# Nanobody design against a RelE/ParE family toxin

The target is a type II toxin-antitoxin system RelE/ParE family toxin from Hymenobacter.

Target sequence: MPRFALSELDGLDRLPNVRFPIYKLETNGTCEYDQWRETIKAEGTYAAELKTLDTLILMHAQMQRLSPSKYKELSGGGDIKEFEFRSRNLRIYGFKLPGGPGQQGKVIFIGGHNDKTQQKHDIARMRRTKKEYYDSQSK

Starting nanobody: QVQLVETGGGLVQPGGSLRLSCTASGFTITNNYMTWYRQAPGKQRELVAVIGRSGNRTNYTDSVRGRFTISRDNTKNMVYLQMNSLKPEDTAVYYCNVEGNNSWGQGTQVTVSS

In silico complex, binder last:
Amino acid sequence: MPRFALSELDGLDRLPNVRFPIYKLETNGTCEYDQWRETIKAEGTYAAELKTLDTLILMHAQMQRLSPSKYKELSGGGDIKEFEFRSRNLRIYGFKLPGGPGQQGKVIFIGGHNDKTQQKHDIARMRRTKKEYYDSQSK
Amino acid sequence: QVQLVETGGGLVQPGGSLRLSCTASGFTITNNYMTWYRQAPGKQRELVAVIGRSGNRTNYTDSVRGRFTISRDNTKNMVYLQMNSLKPEDTAVYYCNVEGNNSWGQGTQVTVSS
Repeated sequence: MPRFALSELDGLDRLPNVRFPIYKLETNGTCEYDQWRETIKAEGTYAAELKTLDTLILMHAQMQRLSPSKYKELSGGGDIKEFEFRSRNLRIYGFKLPGGPGQQGKVIFIGGHNDKTQQKHDIARMRRTKKEYYDSQSK
Repeated sequence: QVQLVETGGGLVQPGGSLRLSCTASGFTITNNYMTWYRQAPGKQRELVAVIGRSGNRTNYTDSVRGRFTISRDNTKNMVYLQMNSLKPEDTAVYYCNVEGNNSWGQGTQVTVSS
């Protein structure tokens, strides 16, 4: 079973009026979301879109309303809801932390391109990882 | 090797205070939410407190709110739990962890009794 940990989304700790935390998932000491972000920035083509997505994610943590073109909850994930942040060419996927007393939040797993085949793969990976994460938490 | 070590537990009378420490080694905690959990005999481990990476965001389970204070010193790679106004129901083994991680150290025993 992988060793999981949650790191805080960059920029959240200084943001006013945050209503819930947004985390990034670490698996065995590495964060796939951060690695994906570095790939996007190094390639350059979608770097401006990624900066726009960063803003949307922070707005979401403040509970500012986002249109379905920018944020959706996914269907078919069972009791623990999943989500995606959206831009023209990019998707960012994750799942909710079910809240206990005094704690709720969302976990970002990875990003990818807006391509139907890639999206199916990314969602399947996210769902598998979500199951592994929650299986690890029940022990 | 990644490790979290809890210290500072002990025997204390009701109404007393203790300060728990958690030292991380083999990794840095600067980007992680850190937690304290506790487990009393025969009970499930329960969340006590959580703290965000800068220390600006904290939360507590209802039974300890106002009595316990979580804090951190990122330069020392440490997390603390100040426990005031201790009650017998606070008796438990206390564990420090990184949010989302399922590996637990030995913990530190806190016993509150007359």

All structures and binding outcomes here are computational predictions, not measurements.

## 1. Position 99

The first candidate changes E to V at position 99 in CDR3. The glutamate pairs backbones with target L6, rests against L6 and Y23, and hydrogen-bonds to Q103. Predicted affinity is lower, and no reliable pose emerges. Short, branched valine may fit this surface poorly.

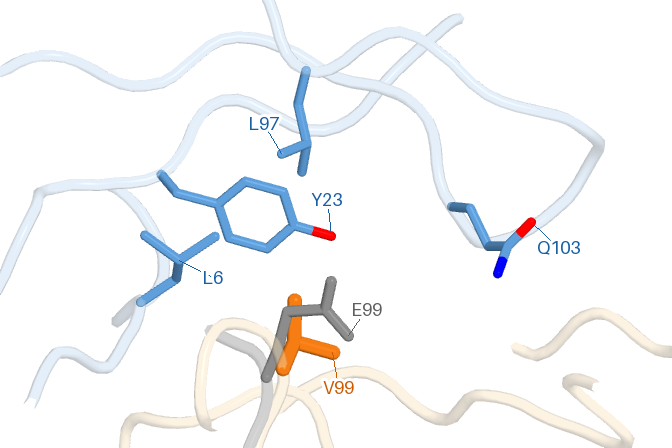
E to V at position 99, with the old side chain gray, the new orange, and target L6, Y23 and Q103 blue. These views use one predicted model apiece and draw its polar contacts as dashes; some don't hold up in repeat predictions, and the text doesn't count them.

## 2. Positions 53, 56, 59 and 100

The replacements are R to A at position 53, N to S at 56 and N to P at 59 in CDR2, plus G to N at 100 in CDR3. Binder R53 salt-bridges target D10, N56 grazes D13, N59 touches G102, and G100's backbone hydrogen-bonds to Q137. The candidate is predicted to bind far worse and cannot be placed reliably. Adding proline or removing glycine could strain the backbone.

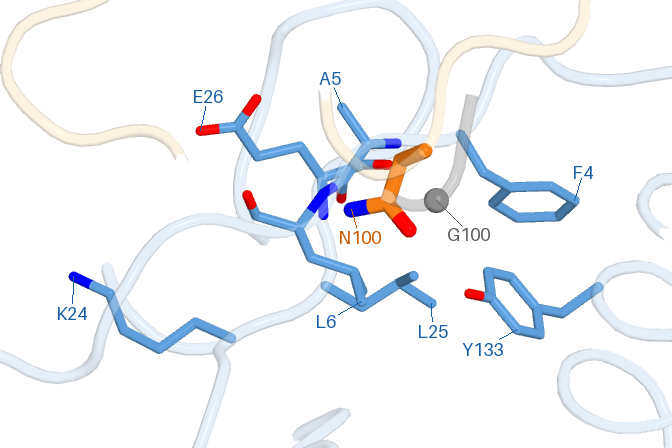
G to N at position 100, overlaid on the parent pose near target F4, A5 and Y133.

## 3. Position 102

N to D at position 102 alters a CDR3 residue hydrogen-bonded to the backbone of target S136. Predicted affinity is much lower, with an uncertain pose. Aspartate's side chain cannot donate a hydrogen bond, which may explain the loss.

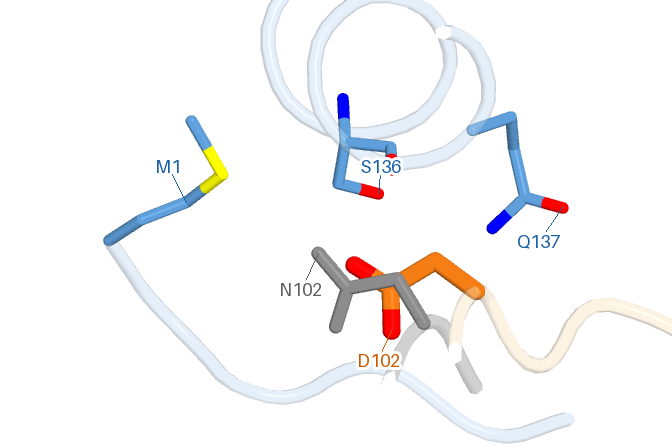
N to D at position 102, beside target M1, S136 and Q137.

## 4. Positions 33 and 100

Y to K at position 33 in CDR1 accompanies G to S at 100. The tyrosine hydrogen-bonds to target E8 and lies against P21 and Y23, while the glycine contacts Q137. The pair is predicted to impair binding severely. No dependable pose results, though lost aromatic packing is a plausible cause.

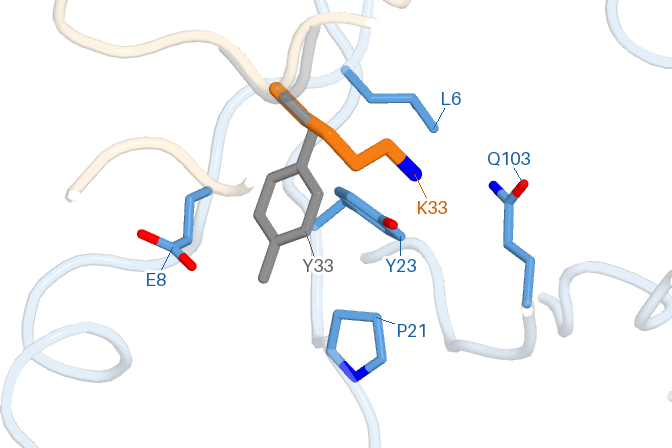
Y to K at position 33, overlaid on the parent pose near target E8, P21 and Y23.

## 5. Position 57

R to S at position 57 replaces a CDR2 arginine that hydrogen-bonds to the target backbone at L12, D13 and L15. This is expected to reduce affinity. The pose is unresolved, but serine is probably too short to reach that backbone.

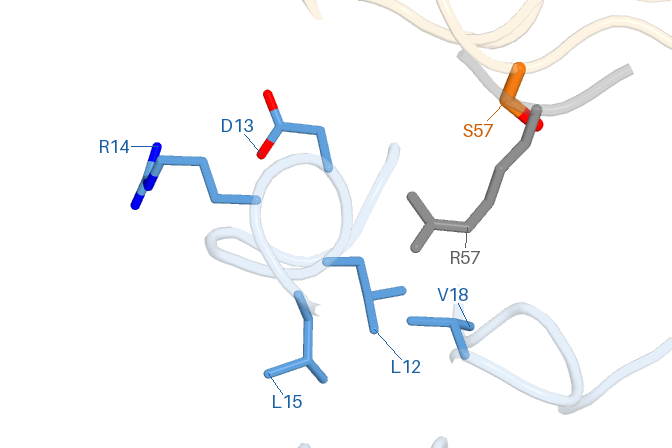
R to S at position 57, beside target L12, D13 and L15.

## 6. Position 99

E to L at position 99 revisits the glutamate contacting target L6, Y23 and Q103. The candidate comes out ahead in the prediction and becomes the parent sequence. Leucine keeps the backbone pairing and packing without the Q103 bond. Like glutamate, it extends further than valine, which may help it reach this nonpolar patch.

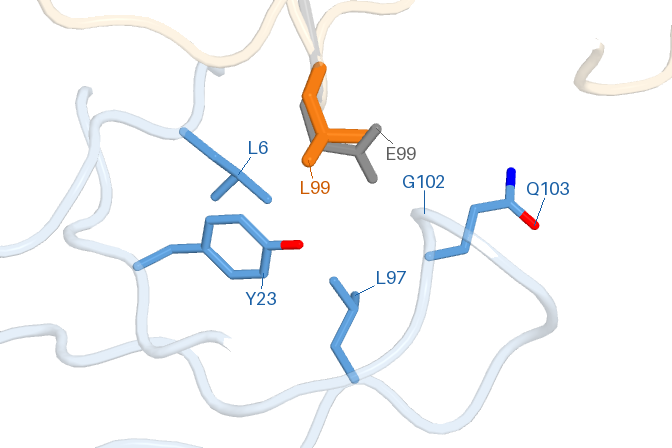
E to L at position 99, beside target L6, Y23 and Q103.

## 7. Positions 32, 52, 56 and 101

This candidate combines N to Y at position 32, G to S at 52, N to R at 56 and N to D at 101. Binder N32 hydrogen-bonds to target L6 and E26, and N101 to F4; the others make marginal contact. Predicted affinity is lower. Binder Y32 gains packing, R56 salt-bridges target D13, and D101 trades F4 for a salt bridge with R3. Repulsion between R56 and target R14 may offset the gains.

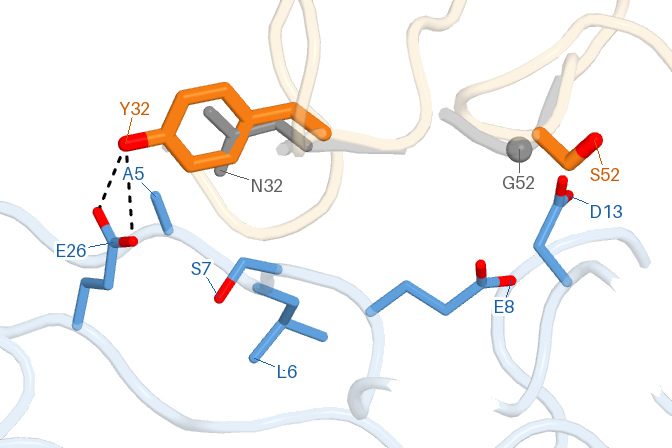
N to Y at position 32 and G to S at 52, near target S7, E8 and E26.

## 8. Positions 33 and 59

Y to F at position 33 comes with N to S at 59. The tyrosine hydrogen-bonds to target E8, and the asparagine touches P101. The candidate falls far behind in the prediction, without a trustworthy pose. The missing tyrosine hydroxyl may matter, but either replacement could be responsible.

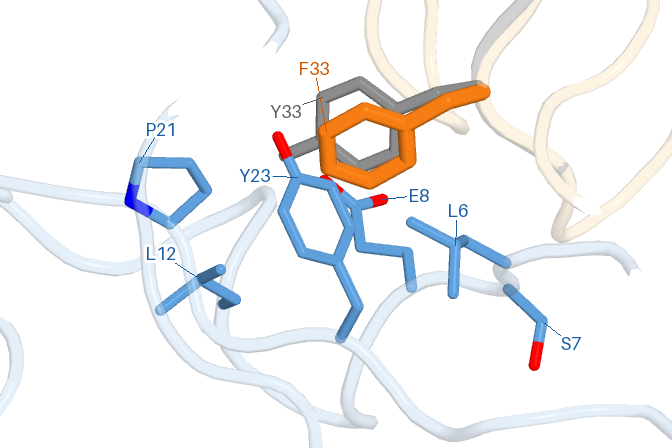
Y to F at position 33, overlaid on the parent pose near target E8 and Y23.

## 9. Position 59

N to L at position 59 changes the residue resting on target P101. It is predicted to bind worse. Leucine keeps that contact, and binder R53 and S54 gain hydrogen bonds, so the contacts do not explain the decline.

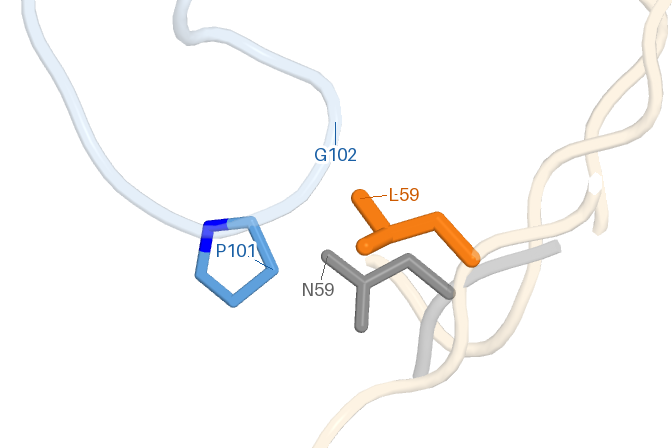
N to L at position 59, beside target P101 and G102.

## 10. Positions 31, 32, 53 and 101

The replacements are N to K at position 31, N to Y at 32, R to G at 53 and N to G at 101. Binder N31 and N101 pair backbones with target E8 and F4, respectively. N32 hydrogen-bonds to target L6 and E26, and R53 salt-bridges E8, D10 and D13. Predicted affinity is much higher, making this the parent sequence.

Binder K31 keeps the pairing and adds a salt bridge to target E26, while Y32 lies against L6, S7 and E26. G53's backbone bonds to target E8, Y33 loses its E8 bond, and N102 shifts its hydrogen bonding to target P2 and F4. Complementary charge and broader CDR1 packing may drive the gain, though no replacement is isolated.

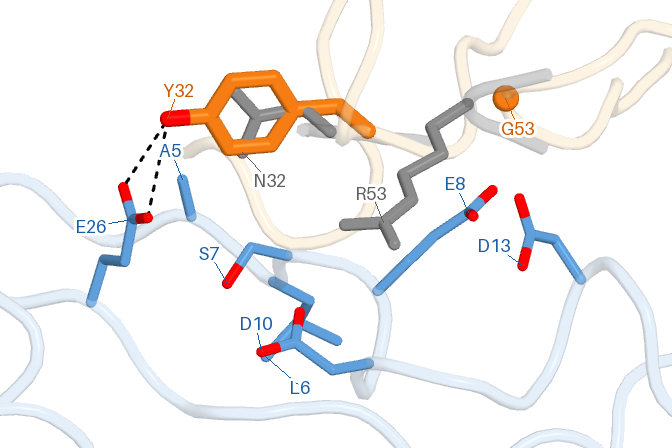
N to Y at position 32 and R to G at 53, near target S7, E8 and E26.

## 11. Position 99

L to E at position 99 reverts the leucine lying against target L6 and Y23. Predicted affinity is essentially unchanged, and leucine stays. Glutamate keeps the packing and recovers the Q103 bond, suggesting that leucine's earlier advantage depends on the surrounding sequence.

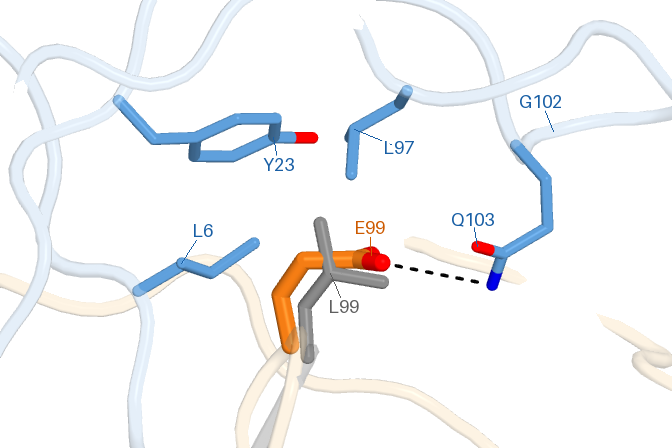
L to E at position 99, beside target L6, Y23 and Q103.

## 12. Position 31

K to R at position 31 exchanges the lysine contacting target S7, E8 and E26. The candidate comes out about level in the prediction, so lysine remains. Arginine makes the same contacts, implying that either positive side chain serves.

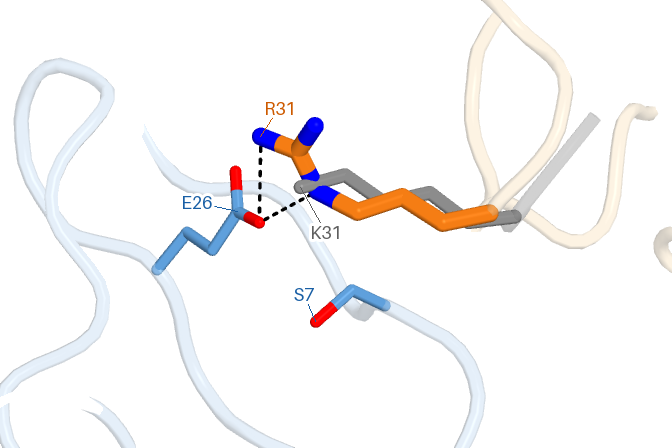
K to R at position 31, beside target S7 and E26.

## 13. Positions 33, 52, 53 and 98

Here Y to F at position 33 joins G to P at 52, G to S at 53 and V to L at 98. The tyrosine touches target E8 and Y23, the glycines adjoin E8, and the valine meets A5. The set is expected to reduce affinity sharply. Binder F33 and L98 retain their packing and S53 bonds to target E8, but R57 loses target L15 and V18. Proline may distort CDR2.

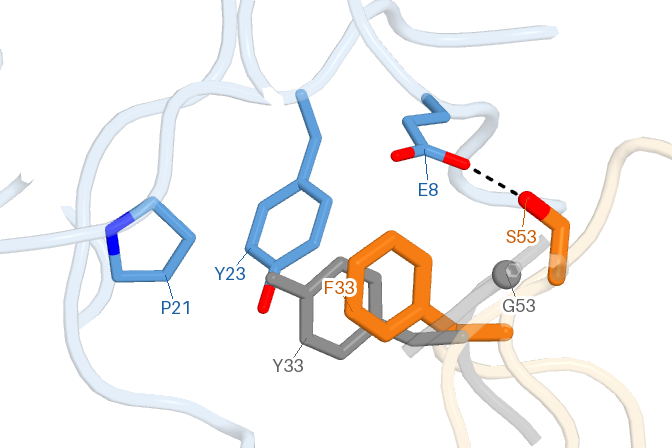
Y to F at position 33 and G to S at 53, near target E8, P21 and Y23.

## 14. Positions 50 and 52

V to A at position 50 accompanies G to S at 52. The valine has no lasting target contact, and the glycine only grazes E8. The pair is predicted to improve binding and enters the parent sequence. Neither residue adds contacts, but binder N56 gains a bond to target D13's backbone as R57 loses its L15 bond. CDR2 may settle differently.

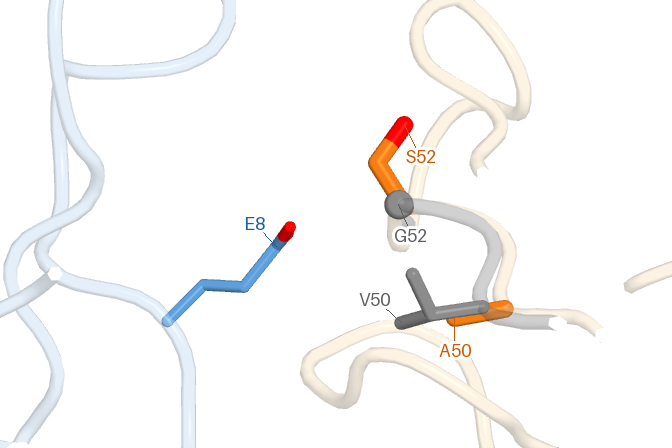
V to A at position 50 and G to S at 52, with target E8.

## 15. Positions 54 and 57

S to L at position 54 is paired with R to G at 57. The serine hydrogen-bonds to target D13, while the arginine now only brushes that region. Predicted affinity is lower. Leucine rests against D13 and glycine makes no stable contact. A nonpolar side chain probably suits this carboxylate less well, although losing arginine may contribute.

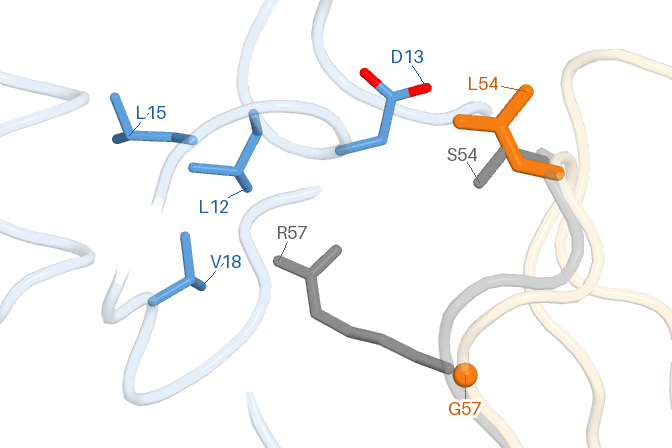
S to L at position 54 and R to G at 57, near target D13, L15 and V18.

## 16. Positions 31, 32, 52 and 98

This candidate carries K to D at position 31, Y to K at 32, S to R at 52 and V to A at 98. The original lysine and tyrosine engage target S7 and E26, the serine skims E8, and the valine touches A5. It is predicted to bind far worse. Binder K32 salt-bridges target E26, but D31 puts negative charge nearby. R52 meets target E8 and D13, and A98 loses A5. Repulsion and lost packing probably both contribute.

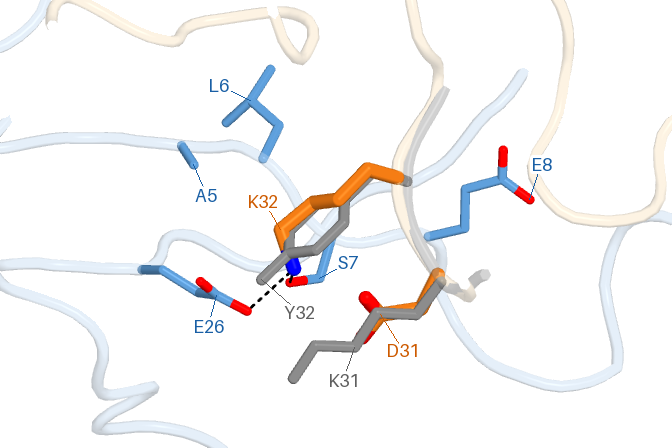
K to D at position 31 and Y to K at 32, near target S7 and E26.

## Final design and target preferences

Candidate 14 is the best overall, with much higher predicted affinity than the start and a confidently modelled interface. Its new residues are K31, Y32, A50, S52, G53, L99 and G101.

Final sequence: QVQLVETGGGLVQPGGSLRLSCTASGFTITKYYMTWYRQAPGKQRELVAAISGSGNRTNYTDSVRGRFTISRDNTKNMVYLQMNSLKPEDTAVYYCNVLGGNSWGQGTQVTVSS

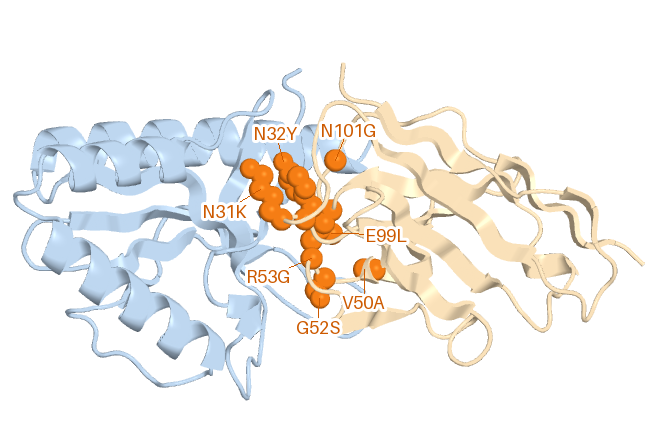
The final complex, with the target pale blue, the binder pale orange and replaced side chains as orange spheres.

The predictions favor backbone pairing of binder positions 31 and 99 with target E8 and L6. Position 31 suits lysine or arginine facing target E26, with tyrosines at 32 and 33 covering the neighbouring strands. Leucine or glutamate at 99 fits target L6 and Y23, and valine at 98 meets A5. In CDR2, the favored combination has small residues at 50, 52 and 53, and neutral polar ones at 54 and 56 facing target D13. Binder G100 and N102 hydrogen-bond near the target's termini.

The predictions disfavor serine at 57, leucine at 59, valine at 99 and especially aspartate at 102. Less certainly, because these changes occur only in combinations, they also argue against negative charge at 31, proline in CDR2, and replacing binder Y33 or G100.